# A helical minibinder against a GIY-YIG domain protein

The target is a GIY-YIG domain-containing protein from Gammaproteobacteria.

Target sequence: MFEIAILEEEAHLSTLVNTVLYTLRKSIKEIEYPHDLRKKSNMVAWEQYYKEIDALNEDIFSALNGRAGVYAILTARPTKEWHLRYIGQTDVRGSKQRIRSHIVWRNKSTKSGKFTGSKFDEVQHAVVCGADIAISFVEIAPASLRHYVEEILIKTKQPEWNLKGTTLQGQSQSARSCVL

The starting design is a 94-residue minibinder: MKLLKKLFEYFERKKKDLEEEYKEDKELFKELKEEKKKGGSSSDFAEFQIEYLKEDLEDIAYEAESFDRDFLESLKELLKIFEETEKEKKKKNQ

Predicted structure:
Amino acid sequence: MFEIAILEEEAHLSTLVNTVLYTLRKSIKEIEYPHDLRKKSNMVAWEQYYKEIDALNEDIFSALNGRAGVYAILTARPTKEWHLRYIGQTDVRGSKQRIRSHIVWRNKSTKSGKFTGSKFDEVQHAVVCGADIAISFVEIAPASLRHYVEEILIKTKQPEWNLKGTTLQGQSQSARSCVL
Amino acid sequence: MKLLKKLFEYFERKKKDLEEEYKEDKELFKELKEEKKKGGSSSDFAEFQIEYLKEDLEDIAYEAESFDRDFLESLKELLKIFEETEKEKKKKNQ
Repeated sequence: MFEIAILEEEAHLSTLVNTVLYTLRKSIKEIEYPHDLRKKSNMVAWEQYYKEIDALNEDIFSALNGRAGVYAILTARPTKEWHLRYIGQTDVRGSKQRIRSHIVWRNKSTKSGKFTGSKFDEVQHAVVCGADIAISFVEIAPASLRHYVEEILIKTKQPEWNLKGTTLQGQSQSARSCVL
Repeated sequence: MKLLKKLFEYFERKKKDLEEEYKEDKELFKELKEEKKKGGSSSDFAEFQIEYLKEDLEDIAYEAESFDRDFLESLKELLKIFEETEKEKKKKNQ
């Protein structure tokens, strides 16, 4: 349904989307995690480190405050080649908090057990397995276009952590080839 | 027109997602405040979760309040880009 709509809009937004992709490639910032988290990870251990994760990455989080745009979450294993895992968007008010929900700690799920929007579980698993984590952020002006840029990038790049409800065939192959 | 219908469906879906996230965060916020009153949990971590969730709720409310403005502005910008793209195609075909 909305997949068809996004495909038709992609042709009209190609210049904007390509500019955003170029800027995302140039704005990759690696997230620092305490060494202890890379070897042993569980809910108790991560609770003990939330202040340190915030402090290590304060410059990155502060730079996001007050900016509306599109962001990417990337992993590298071994280091040096960043793979795109997730595309999201934030408004001027929520940019810092949205990124922290992926990187530092996610809110507890309701009784349904689902937590939409946050990729903390995926990030935690990657870090425990020895991967590096990075984010990239691009401010979108006018801010209202961020919605279309997000949807076009998700449809075009098919990042693994955006692909809930898609076929497992496509997810596995797309994740291996997904770069900015 | 197909463009307007597609844009409207997109923003309707996004609005529903925001409303659902707000409801879930509000329920969790109540649970965490009650847990803090019992005084048995780490007050630093409980305070972190409460502050964190309060910021989420405020951010969702802000996005919801701006939603109709975002729709109208995005439509205007999309149509402008579409017109400019069509002009470039005609020039190249000459």

Binder helix 1 lays Y10 and F11 against the target's H147. Along helix 2, F45 and F48 rest on target Y50 and W105, Y52 lies against Q97, R100 and S101, and L78 and I81 reach L13. Salt bridges are scattered among these contacts.

Every structure and outcome here comes from computation, and none from an assay. Each step mutates the parent sequence, meaning the best design so far, and is judged against it. Mutated residues always belong to the binder, and the partners they touch to the target.

## Step 1: L53F, E55S and L78W

Together, L53F, E55S and L78W appear to impair predicted binding severely. In the parent's helix 2, L53 touches N107, E55 pairs with R100, and L78 rests on L13. The variant cannot be placed reliably, so added bulk and lost charge remain inseparable as possible causes. The parent stays.

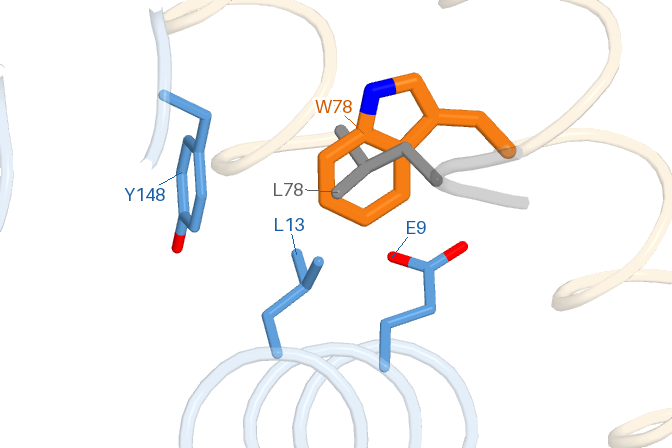
L78W near target E9, L13 and Y148, with the old side chain gray, the new one orange and target residues blue. The close-ups each come from a single predicted structure, whose polar contacts are dashed; a bond that most other predictions lack is treated as absent in the text.

## Step 2: L28F, E55D and D59G

The L28F, E55D and D59G variant is predicted to perform worse than the parent and is dropped. Beforehand, L28 in helix 1 contacts N107, while E55 and D59 pair with R100 and R93. Shortening one acid and removing another could disturb those pairs, and glycine tends to loosen helices, but no dependable pose confirms this.

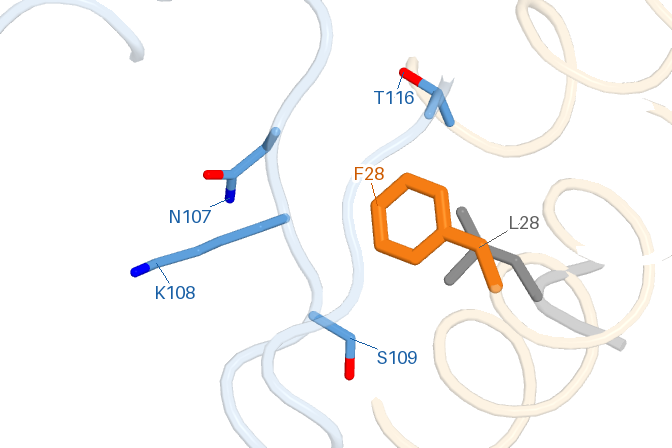
L28F beside target N107, K108, S109 and T116.

## Step 3: R13H, E55L and E73A

With R13H, E55L and E73A, the modelled interaction weakens. These replace a helix 1 arginine paired with E151, the acid facing R100, and a helix 2 acid that only grazes S144. The new pose is too uncertain to explain the loss, and the parent is retained.

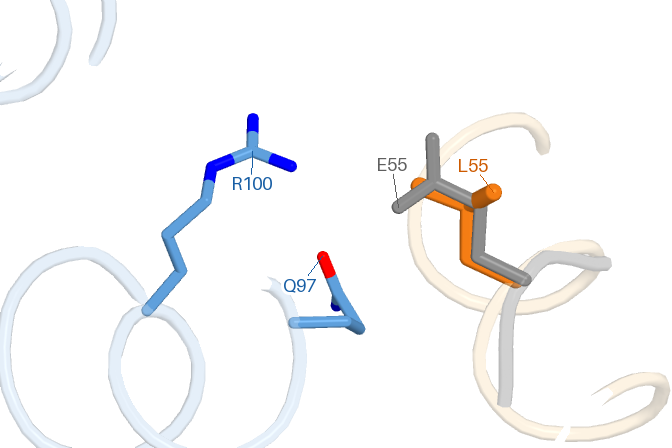
E55L beside target Q97 and R100.

## Step 4: R13A

If you make R13A alone, predicted binding stays put. Alanine gives up the salt bridge to E151 and the packing on F2, while binder Y52 picks up R106. The bridge seems dispensable, perhaps because water competes well for exposed charges. The parent stays.

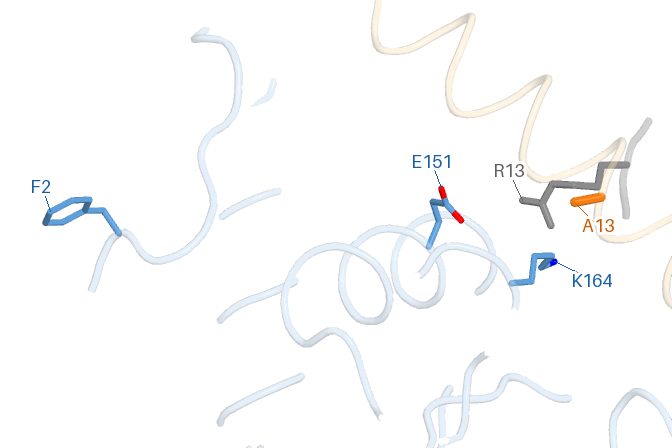
R13A with target F2, E151 and K164.

## Step 5: D25E

Where D25E is made, computed affinity is preserved. Neither acid at this helix 1 position keeps steady contact with the target, so an extra methylene presumably has little to act on. The mutation is not kept.

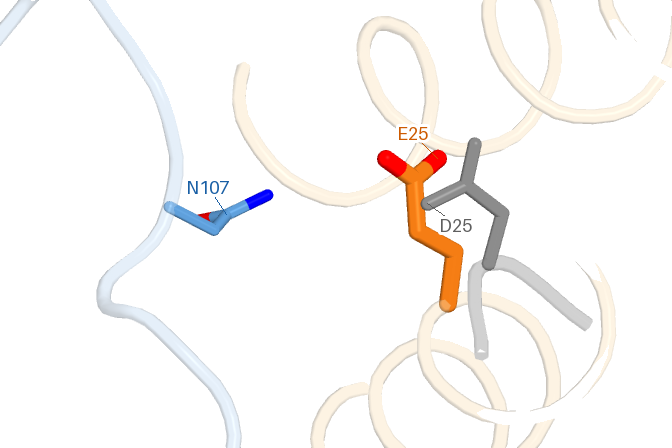
D25E near target N107.

## Step 6: L53F, E55H and D70A

For the L53F, E55H and D70A variant, predicted binding strength shrinks drastically. Besides altering the residues facing N107 and R100, it removes a helix 2 carboxylate that pairs with R146 and hydrogen-bonds to H147, albeit near the like-charged D91. No reliable pose emerges. L53F recurs from step 1, making it suspect without isolating it. The parent stands.

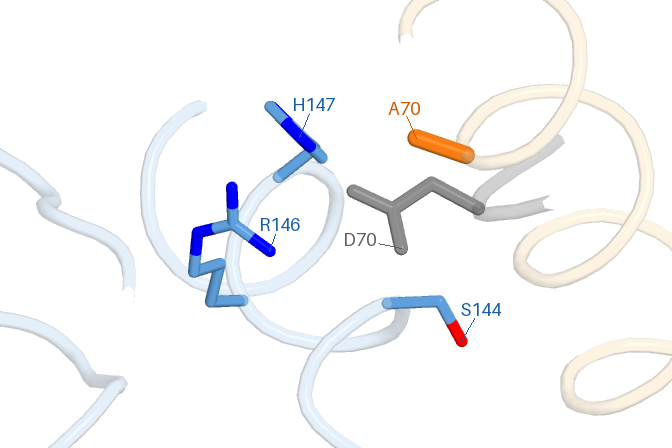
D70A beside target S144, R146 and H147.

## Step 7: D59I

D59I appears to improve predicted binding. The aspartate, midway along helix 2, touches G94 and forms a salt bridge with R93; isoleucine instead packs against G94 and Q97. Target glycine leaves backbone exposed, and covering it with a nonpolar group plausibly outweighs the lost ion pair. The glycine tried in step 2 could offer no such cover. D59I enters the parent.

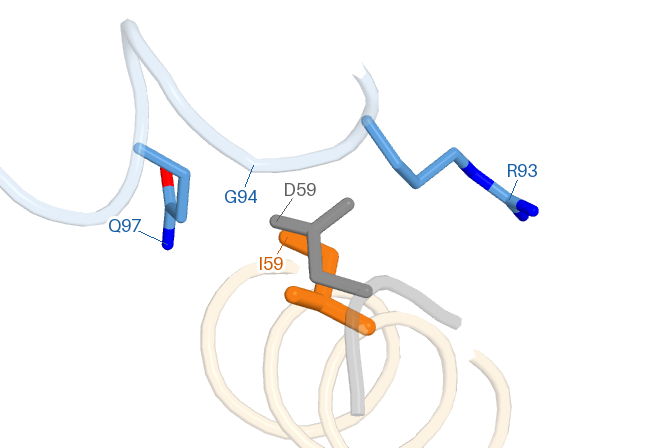
D59I with target R93, G94 and Q97.

## Step 8: Y52F, E55I and K91L

The Y52F, E55I and K91L variant performs better than the parent in the model. Y52 had hydrogen-bonded to the backbone of S101 and W105. Phenylalanine forfeits those bonds but extends the packing from Q97, S101 and W105 to R100 and R106, and gains a backbone hydrogen bond to Q97.

E55, no longer paired with R100 in this parent, packs on Q97, as does its replacement. Position 91 keeps no steady contact either way. Better nonpolar packing is a reasonable inference, though no single mutation can be credited. All three carry forward.

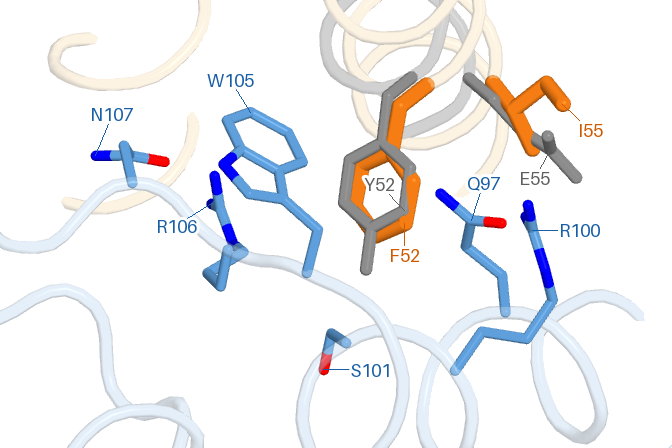
Y52F and E55I among target Q97, R100, S101, W105, R106 and N107.

## Step 9: L7M

With L7M, the predicted interaction is strengthened. Leucine in helix 1 only brushes Y148, whereas methionine settles against both H147 and Y148. Its longer, flexible chain and polarizable sulfur probably suit these rings. Farther away, binder E21 gains a salt bridge to R106. L7M is kept.

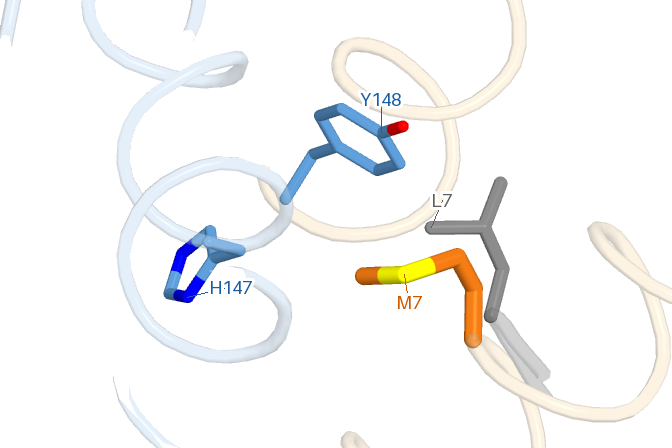
L7M against target H147 and Y148.

## Step 10: Y10P, R13E and E24D

If you make Y10P, R13E and E24D in helix 1, predicted binding goes down. The tyrosine packs across H147, E150 and E151 and hydrogen-bonds to the first two; proline scarcely reaches E151. Position 13 switches its salt bridge from E151 to K164, position 24 trades a hydrogen bond to T116 for packing on T110, and the binder shifts. Losing the ring to a helix-breaking residue is a likely but unisolated cause. The parent stays.

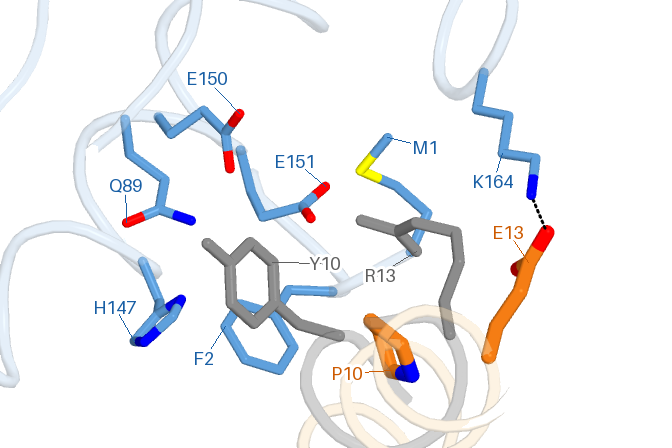
Y10P and R13E near target H147, E150, E151 and K164.

## Step 11: E24D, Q49K and S74N

Where E24D, Q49K and S74N are made, modelled affinity climbs. D24 loses the hydrogen bond to T116. In helix 2, K49 packs on N107 and bonds to it through backbone, replacing the glutamine's hydrogen bond, while N74 keeps serine's contacts with S144. Binder K2 and L3 also gain backbone hydrogen bonds to E9. These changes do not clearly account for the gain. All three mutations are adopted.

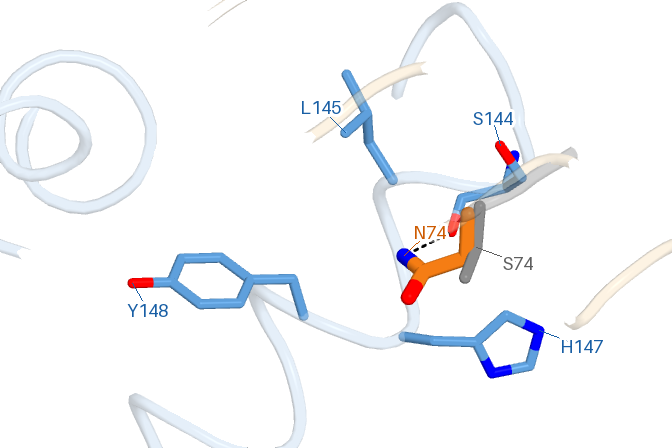
S74N beside target S144, L145, H147 and Y148.

## Step 12: K6D

For the K6D variant, predicted binding strength persists. The helix 1 lysine pairs with E10 and packs on E151 and I152; aspartate pairs with K155 instead. With both charges nearby on the target, either sign can apparently find a partner. The parent is unchanged.

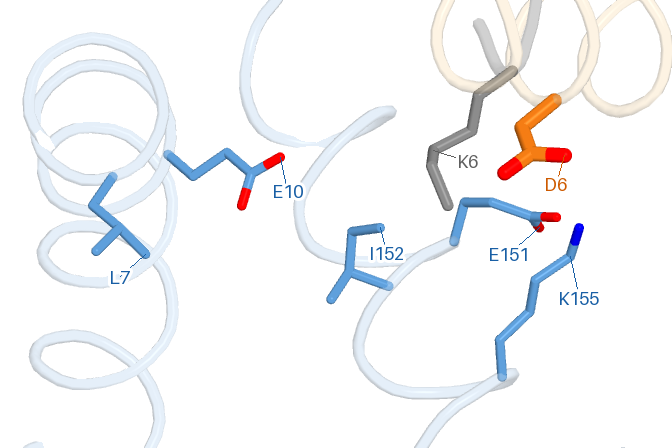
K6D with target E10, E151, I152 and K155.

## Step 13: D44E

D44E appears to have little effect on predicted binding. Early in helix 2, the longer acid retains the salt bridge to K51 and packs on it, but loses the backbone hydrogen bond to Y50. The exchange looks even, and D44 stays.

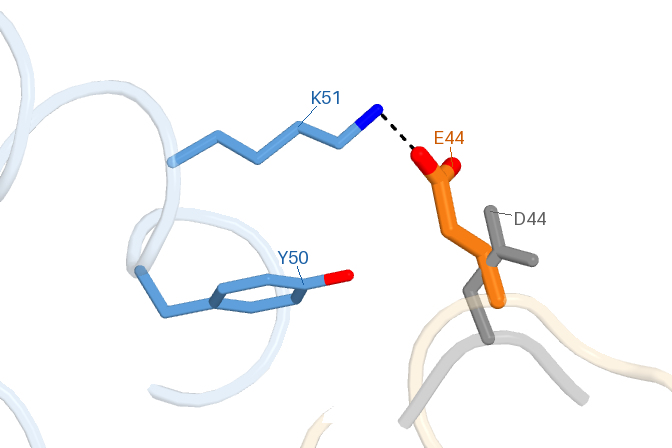
D44E beside target Y50 and K51.

## Step 14: L3V, S42K and N74V

The L3V, S42K and N74V variant is computed to perform on par with the parent. V3 keeps Y148 but releases E9, E10 and L13. V74 loses the backbone bond to S144 while adding packing on L145, and loop position 42 has no steady contact before or after. Losses and gains may cancel; none of these mutations is kept.

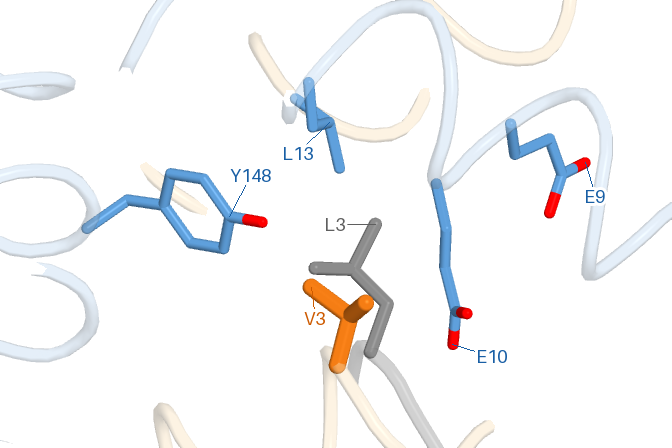
L3V near target E9, E10, L13 and Y148.

## Step 15: D44E, F45I and F52N

With D44E, F45I and F52N, the predicted interaction weakens greatly. E44 now lacks steady contact, and I45 keeps E47 but loses Y50 and W105. N52 hydrogen-bonds to Q97 and R100 without reproducing the ring's packing. Since D44E alone is tolerated, the loss of the aromatic side chains is the likelier cause, though their shares are unknown. The parent stands.

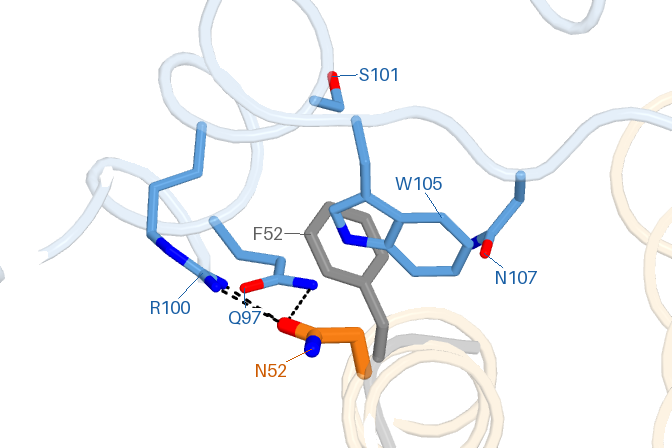
F52N among target Q97, R100, S101, W105 and N107.

## The final design

The best design comes from step 11 and carries L7M, E24D, Q49K, Y52F, E55I, D59I, S74N and K91L. It is predicted to bind far better than the start, with a confidently modelled interface.

Final sequence: MKLLKKMFEYFERKKKDLEEEYKDDKELFKELKEEKKKGGSSSDFAEFKIEFLKIDLEIIAYEAESFDRDFLENLKELLKIFEETEKEKKLKNQ

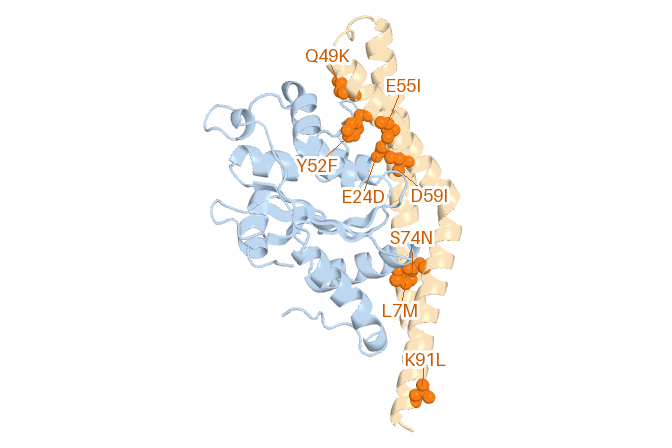
The final complex, with the target pale blue, the binder pale orange and side chains that differ from the start as orange spheres.

## What the predictions favor

The predictions favor aromatic side chains at binder positions 45, 48 and 52, covering the target around Y50, W105 and Q97, and nonpolar ones at 55 and 59, against Q97 and G94. Methionine at 7 and tyrosine at 10 suit the target's H147 region. Binder L78 and I81 pack on L13 and L145, and D70 pairs with R146, though none is tested alone. D59I and L7M are the only gains isolated individually.

Charge matters less at binder positions 6 and 13, and either acid serves at 25 or 44. On the evidence of combined mutations, avoid proline at 10, glycine at 59, phenylalanine at 53, and stripping the rings from 45 and 52.